How can a small protein hold on to a surface where greasy side chains lie among charged ones and polar backbone? It must cover the nonpolar parts without leaving the polar groups short of partners. That is the problem posed by this site on a PHP domain-containing protein from Bacillota.

Target sequence: MSYIDLHIHSSYSNDGEFEPKVLVDQCLERKIKYFSIADHNCVKAIYEAKLYCKDKDIKIIPAVELDCIFNTVNLHVLGYGIDYQSSIFNEIEKNIILQEQTASQKRIKLIRELGIDFSDEIIADLSKNGIVTGEMIAEAAMQFDKEHINPLLEPYYEDGSRSDNHYVNFYWDYCAQGKPAYAEVKFIKLQEAIKVIEENGGIPVLAHPGNNIKENGALLEAIIGCGIKGI

Starting binder sequence: GKRRYIIASLNDDGQLNFVFFTEDDDDDRIDFYLVVQFDKDDDFSVSFLLKFIELIFKNLGLEGDPFYKEFLDKIIDFLKKNFPYYFR

The predicted pose of the binder on its target:
């Protein structure tokens, strides 16, 4: 039986399915007493959920999951107990959204310049808020090449060498860092993320560090030494 | 007045949570001091967890703080109850 759940994503995140009110009801059914909605670079769910929690036997802890970078390593840092009404979180979100939209247009352009085409209508149907991923482009391109004649897409069709996870493989082959259709999104540095969280009343917590961090004691110690108060 | 909470729990999703915070009775303000979350499916190890907690407290300069001892005692008691094999 759960008592606390501090790392839930809402529909305000790409990887969240449920609206904030639904998440509160699910937490109530699970008899959770304390929970956090920690959306990626977004605090918008918190006010809505907090109003819905009023007069119910549950409490929301304001939180955010910030994308950041330490040296060349991308990290997620959770902020718990933040002043979610601070304008800095809206500024961070707005900056990331604008960068993602710009990166989407660049990615589309670069893929087409390589000789891979697709319907603007299919891309629009797949996209969300003008954000287009490499996986979405792969899906759109494969639908467009109905006769399977583009040799650049041949590995991703049935019996192809990359068909076992074709949309994700396309991303890694074309859109990842160092690949021809890479479009950079610049995240804030770890120390800046920690500063933003702490200046707004929160504590910074390292989210789900990968094995490359956990197995590298010096890197892990350096990350924690920046002021991390949890993992 | 402020109420202090030291929570140690295992979620239905297999996530370990060790949390220390205070809650103000008058305005529902919650002040966090420390959060440790650990997915049991992510190469969980009691020794790694304790080393990690020790490193955090050392870097925060809290090794001699009474809250460190209270928090650590709570974690050890929870782990002894739920994972006794590691304490034999």
């Amino acid at each position: 039986m759960s008592y606390i759940d501090l790392h839930i994503h809402s529909s305000y995140s790409n990887d969240g399915e449920f609206e904030p009110k639904v998440l509160v009801d699910q937490c109530l059914e699970r008899k959770i007493k304390y929970f956090s909605i920690a959306d990626h670079n977004c605090v918008k769910a918190i006010y809505e959920a907090k109003l819905y929690c009023k007069d119910k036997d549950i409490k929301i802890i304001p939180a955010v999951e910030l994308d950041c970078i330490f040296n060349t390593v991308n990290l997620h840092v959770l902020g718990y107990g933040i002043d979610y009404q601070s304008s800095i979180f809206n500024e961070i979100e707005k900056n990331i959204i604008l960068q993602e939209q710009t990166a989407s247009q660049k990615r589309i352009k670069l893929i087409r310049e390589l000789g891979i085409d697709f319907s603007d209508e299919i891309i629009a149907d797949l996209s969300k808020n003008g954000i287009v991923t490499g996986e979405m482009i792969a899906e759109a391109a494969m639908q467009f090449d109905k006769e399977h004649i583009n040799p650049l897409l041949e590995p991703y069709y049935e019996d192809g060498s990359r068909s076992d996870n074709h949309y994700v493989n396309f991303y890694w082959d074309y859109c990842a860092q160092g690949k021809p259709a890479y479009a950079e999104v610049k995240f804030i540095k770890l120390q800046e993320a920690i500063k933003v969280i702490e200046e707004n009343g929160g504590i910074p917590v390292l989210a789900h560090p990968g094995n490359n961090i956990k197995e590298n004691g010096a890197l892990l110690e350096a990350i924690i030494g920046c002021g991390i108060k949890g993992i | 007045g402020k109420r202090r909470y030291i929570i140690a729990s295992l979620n239905d999703d297999g996530q370990l949570n060790f949390v220390f915070f205070t809650e103000d009775d008058d305005d529902d303000r919650i002040d966090f001091y420390l959060v440790v979350q650990f997915d049991k499916d992510d190469d969980f190890s009691v020794s790694f967890l304790l080393k990690f907690i020790e490193l955090i407290f050392k870097n925060l300069g809290l090794e001699g703080d009474p809250f460190y001892k209270e928090f650590l005692d709570k974690i050890i008691d929870f782990l002894k109850k739920n994972f006794p094999y590691y304490f034999r």

The binder, an 88-residue minibinder, meets the target with three strands and a helix. Every structure and every effect on binding described here is predicted by computation, not measured. Each variant makes substitutions in the reference, the best binder so far, and is compared with it.

## Variant 1

What does V36R do in the binder's third strand?

Prediction: Binding is weaker. Val36 only grazes target Ile231, and with arginine the complex cannot be modelled reliably. A long, charged side chain may suit this nonpolar neighbourhood poorly. The starting design remains the reference.

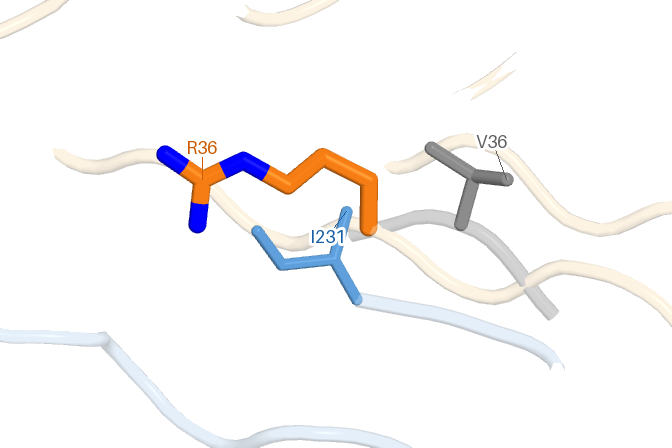
V36R beside target Ile231, with the old side chain gray, the new one orange and target residues blue. Dashes in these pictures mark polar contacts in a single prediction; the text counts only contacts that most of the models share.

## Variant 2

How does L10S/L34F/N59H fare, spanning two strands and the helix?

Prediction: It outperforms the start in silico and becomes the reference. Binder His59 rests against target Ile224 and Gly225, which asparagine only brushed, perhaps because a ring offers more surface. Phe34 keeps leucine's contact with target Lys229, and Ser10 stays marginal, near target Ser2 instead of Met1. Elsewhere, binder Phe44 gains target Pro209 and Gly210, while Ile7 and Phe48 lose some packing. No one substitution can take the credit.

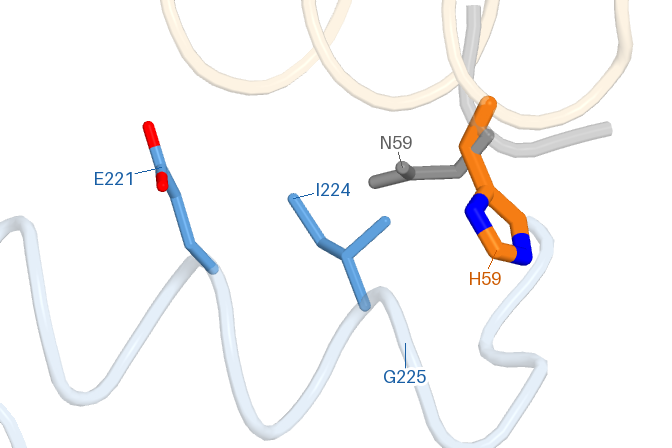
N59H with target Glu221, Ile224 and Gly225.

## Variant 3

What follows from Y5I/S9P/N17S/H59N?

Prediction: Binding is much weaker, with no dependable model of the complex. In the reference, binder Ser9 hydrogen-bonds to the backbone of target Ile4 and His59 covers target Ile224, while Tyr5 and Asn17 make only glancing contact. Proline lacks both serine's hydroxyl and a backbone NH, so it could disrupt the first strand, but the other substitutions may contribute.

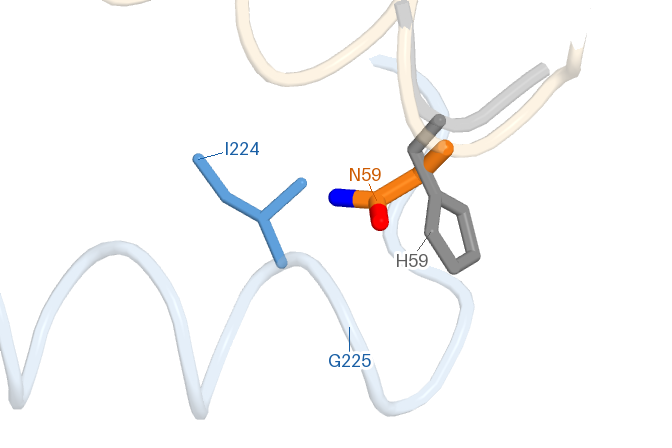
H59N with target Ile224 and Gly225.

## Variant 4

What is the effect of N11Y/D12Q/F52W?

Prediction: The variant underperforms in silico, and its placement on the target is uncertain. It alters binder Asn11, which hydrogen-bonds to target Asp5, and removes the charge that pairs Asp12 with target Arg30. It also enlarges Phe52, which sits among target Leu220, Ile224, Gly230 and Ile231. Lost polar pairing or crowding could each be responsible.

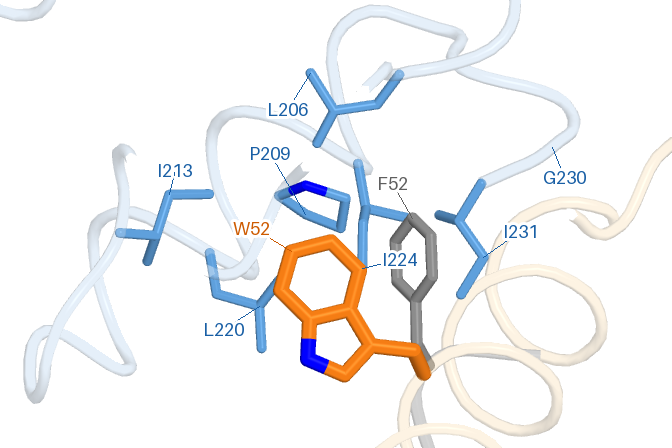
F52W amid target residues including Leu220, Ile224 and Ile231.

## Variant 5

What happens with Q37L, in the third strand?

Prediction: Binding is stronger, and this variant becomes the reference. Binder Gln37 hydrogen-bonds to target Tyr80; leucine gives that up and lies against target His7, keeping the backbone hydrogen bond with target Ile231. Binder Ser9 and Asn17 also gain hydrogen bonds to the backbone near the target's N-terminus. Nonpolar packing seems to be worth more here than the amide's bond.

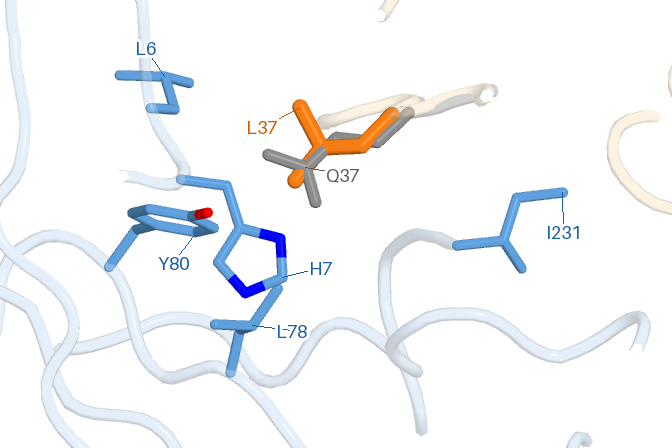
Q37L with target Leu6, His7, Leu78, Tyr80 and Ile231.

## Variant 6

How does the binder respond to F34D/F44H/I56D?

Prediction: Binding weakens sharply, and no reliable arrangement emerges. In the reference, binder Phe34 lies over target Lys229 and Gly230, loop residue Phe44 over target Pro209, Gly210 and Lys214, and helix residue Ile56 against target Ile224, Ile228 and Gly230. All become more polar. Burying aspartate is costly, a plausible cause, though the substitutions cannot be separated.

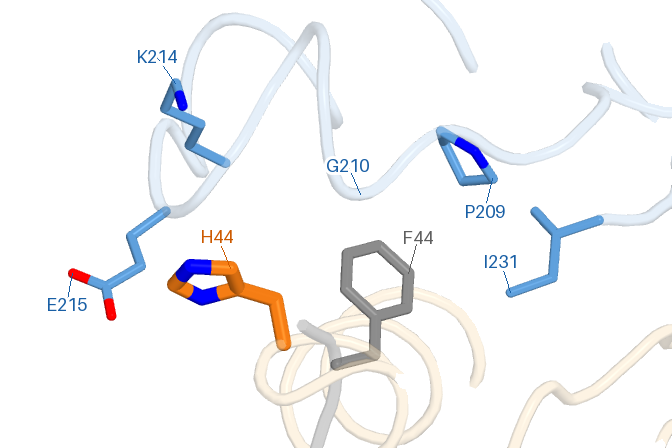
F44H with target Pro209, Gly210, Lys214, Glu215 and Ile231.

## Variant 7

What does F21V do in the second strand?

Prediction: It underperforms by a wide margin in silico. Binder Phe21 leans on target Tyr34, and with valine the complex is no longer modelled with confidence. The shorter side chain probably cannot replace that ring-to-ring contact, and it may also support the binder's fold less well.

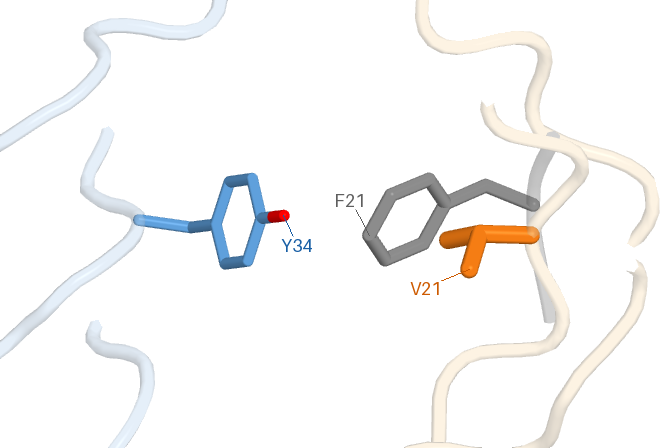
F21V beside target Tyr34.

## Variant 8

Does F57I, in the helix, make a difference?

Prediction: Binding is about the same, so the reference stays. Neither side chain at binder position 57 keeps a lasting contact with the target, which fits the outcome. Elsewhere, binder Asp42 gains contacts with target His208, Gly210 and Asn211, while Ser9 loses hydrogen bonds to the target backbone.

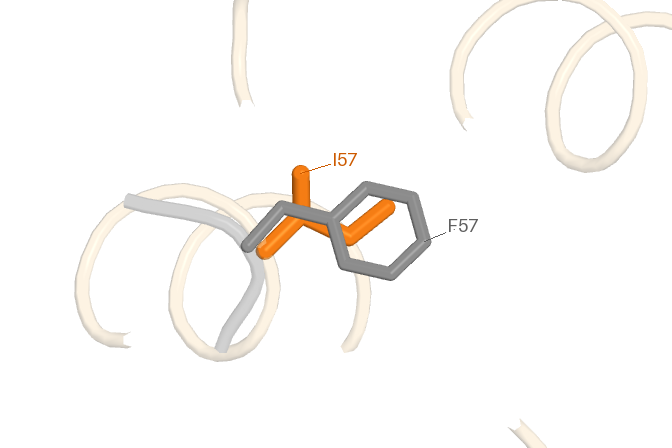
F57I, with no target residue close enough to be drawn.

## Variant 9

What comes of F21V/F44I/F52Y/L55V?

Prediction: Binding is far weaker, and the binder finds no convincing placement. Binder Phe52, surrounded by nonpolar target residues including Leu206, Leu220 and Ile228, acquires a hydroxyl. Leu55, against target Ile224, is shortened, and Phe44 loses the ring that covers target Pro209. Since F21V alone already causes a large predicted loss, little can be concluded about the others.

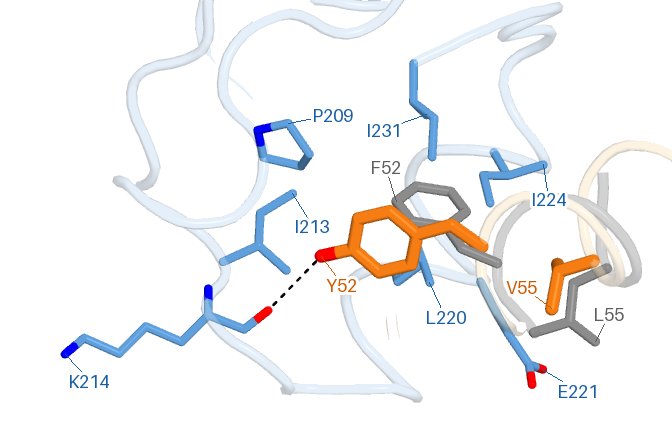
F52Y/L55V with target residues including Pro209, Leu220, Ile224 and Ile231.

## Variant 10

How does F32P play out in the third strand?

Prediction: Binding strengthens, giving a new reference. Binder Phe32 contacts target Ile61, Tyr80 and Ile203; proline keeps the latter two and exchanges Ile61 for Gly81. Binder Val35 gains a backbone hydrogen bond with target Lys229, and Ile30 reaches target Lys59. The compact, rigid ring may let this strand settle closer to the target.

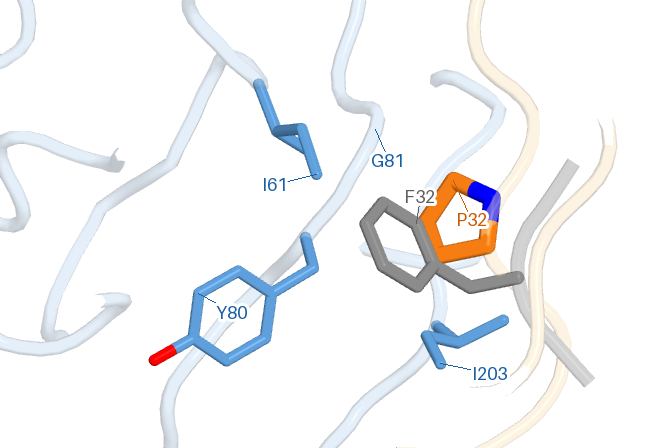
F32P with target Ile61, Tyr80, Gly81 and Ile203.

## Variant 11

What does N17E change in the second strand?

Prediction: Binding is essentially unchanged, and the substitution is not kept. Like asparagine, binder Glu17 hydrogen-bonds to the backbone of target Leu6. It adds packing along target Ile4, Asp5 and Leu6, but brings its negative charge close to that of Asp5, and binder Val35 loses its backbone bond to target Lys229. Gains and costs may cancel.

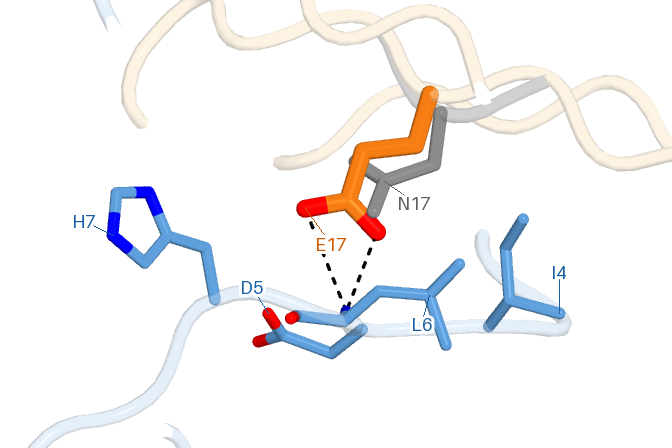
N17E with target Ile4, Asp5, Leu6 and His7.

## Variant 12

What is the outcome of F34W, in the third strand?

Prediction: The variant falls far below the reference in silico. Binder Phe34 lies against target Lys229 and Gly230, whereas tryptophan yields no trustworthy complex. Leucine and phenylalanine are both accommodated here, so the larger double ring may exceed the available space.

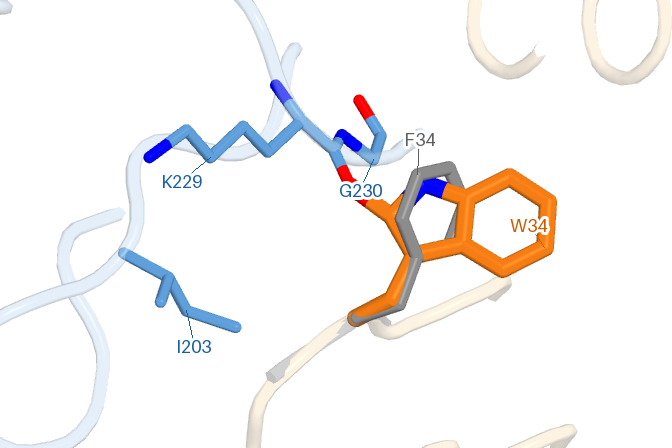
F34W with target Ile203, Lys229 and Gly230.

## Variant 13

What about D42N, in a binder loop?

Prediction: Binding is much weaker. Binder Asp42 only skims target His208 and Asn211, while asparagine sits against His208. Elsewhere, binder Pro32 trades target Ile203 for Ile61, and Val35 loses target Leu6 and its backbone bond to Lys229. The lost negative charge may matter, but the contacts do not explain so large a drop.

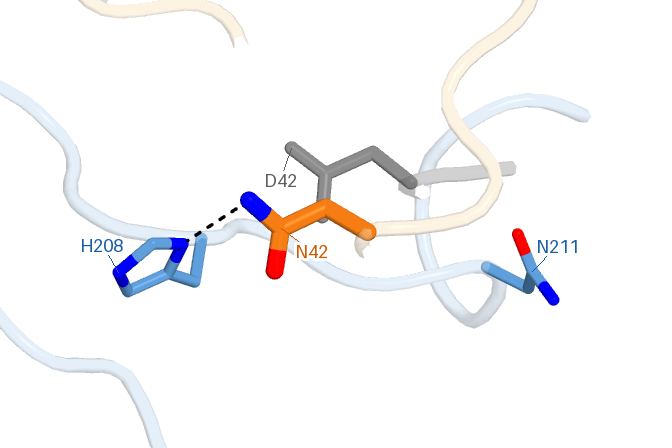
D42N with target His208 and Asn211.

## Variant 14

How does N17E/D28G/D42E/E54K compare?

Prediction: It outperforms the reference in silico and replaces it. Binder Glu17 again lies along target Ile4, Asp5 and Leu6, a change that was neutral alone. Gly28 gives up aspartate's salt bridge to target Lys59. Glu42 keeps the loop's negative charge but has no steady partner on the target, and neither residue at position 54 has one. The contacts do not account for the gain.

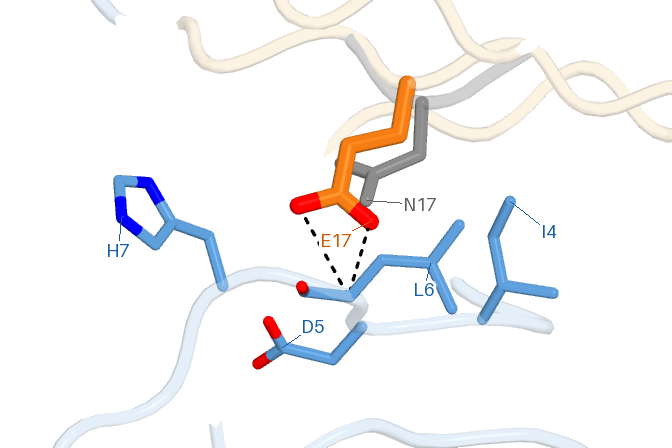
N17E with target Ile4, Asp5, Leu6 and His7.

## Variant 15

What results from S9M/V35E/L37W?

Prediction: Binding drops steeply, and the complex cannot be placed with confidence. In the reference, binder Ser9 hydrogen-bonds to the backbone of target Tyr3, Val35 nestles against target Tyr80 and Val205, and Leu37 meets target His7. Losing a hydroxyl, burying a charge or adding bulk could each be harmful, especially as positions 35 and 37 pair through their backbone with target Ile231.

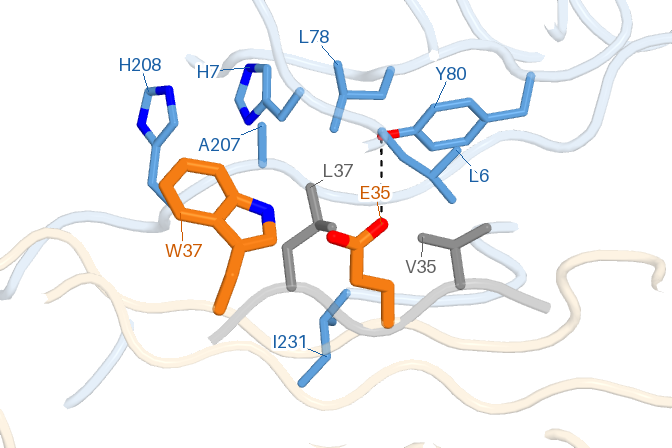
V35E/L37W with target residues including Leu6, His7, Tyr80 and Ile231.

## What the target asks of a binder

The best design overall is variant 14, which carries L10S/N17E/D28G/F32P/L34F/Q37L/D42E/E54K/N59H. It far outperforms the start in silico, and its interface is modelled with confidence.

Final binder sequence: GKRRYIIASSNDDGQLEFVFFTEDDDDGRIDPYFVVLFDKDEDFSVSFLLKFIKLIFKHLGLEGDPFYKEFLDKIIDFLKKNFPYYFR

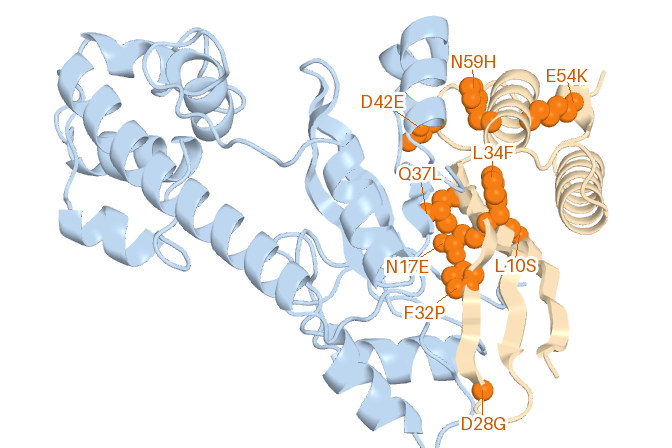
The final complex, with the target pale blue, the binder pale orange and side chains that differ from the start as orange spheres.

The predictions favor a largely nonpolar interface aligned by hydrogen bonds to the target's backbone. In the binder's third strand, Val35 and Leu37 pair with target Ile231, and leucine does better than glutamine at 37. Compact proline suits position 32, beside target Tyr80 and Ile203, and position 34 accepts leucine or phenylalanine against target Lys229.

In the other strands, binder Ser9 and Glu17 bond to the target's N-terminal backbone, Ile7 and Val19 cover target Ile4, and Glu23 pairs with target Lys59. Position 21 prefers an aromatic ring to valine beside target Tyr34. From the helix, binder Phe48, Phe52, Leu55, Ile56 and His59 cover the patch around target Leu220 and Ile224, although none of these is tested alone.

The clearest things to avoid, each predicted to weaken binding by itself, are valine at binder position 21, tryptophan at 34, arginine at 36 and asparagine in place of the acid at 42. The combined variants suggest, less firmly, keeping charges and extra bulk out of the nonpolar contacts.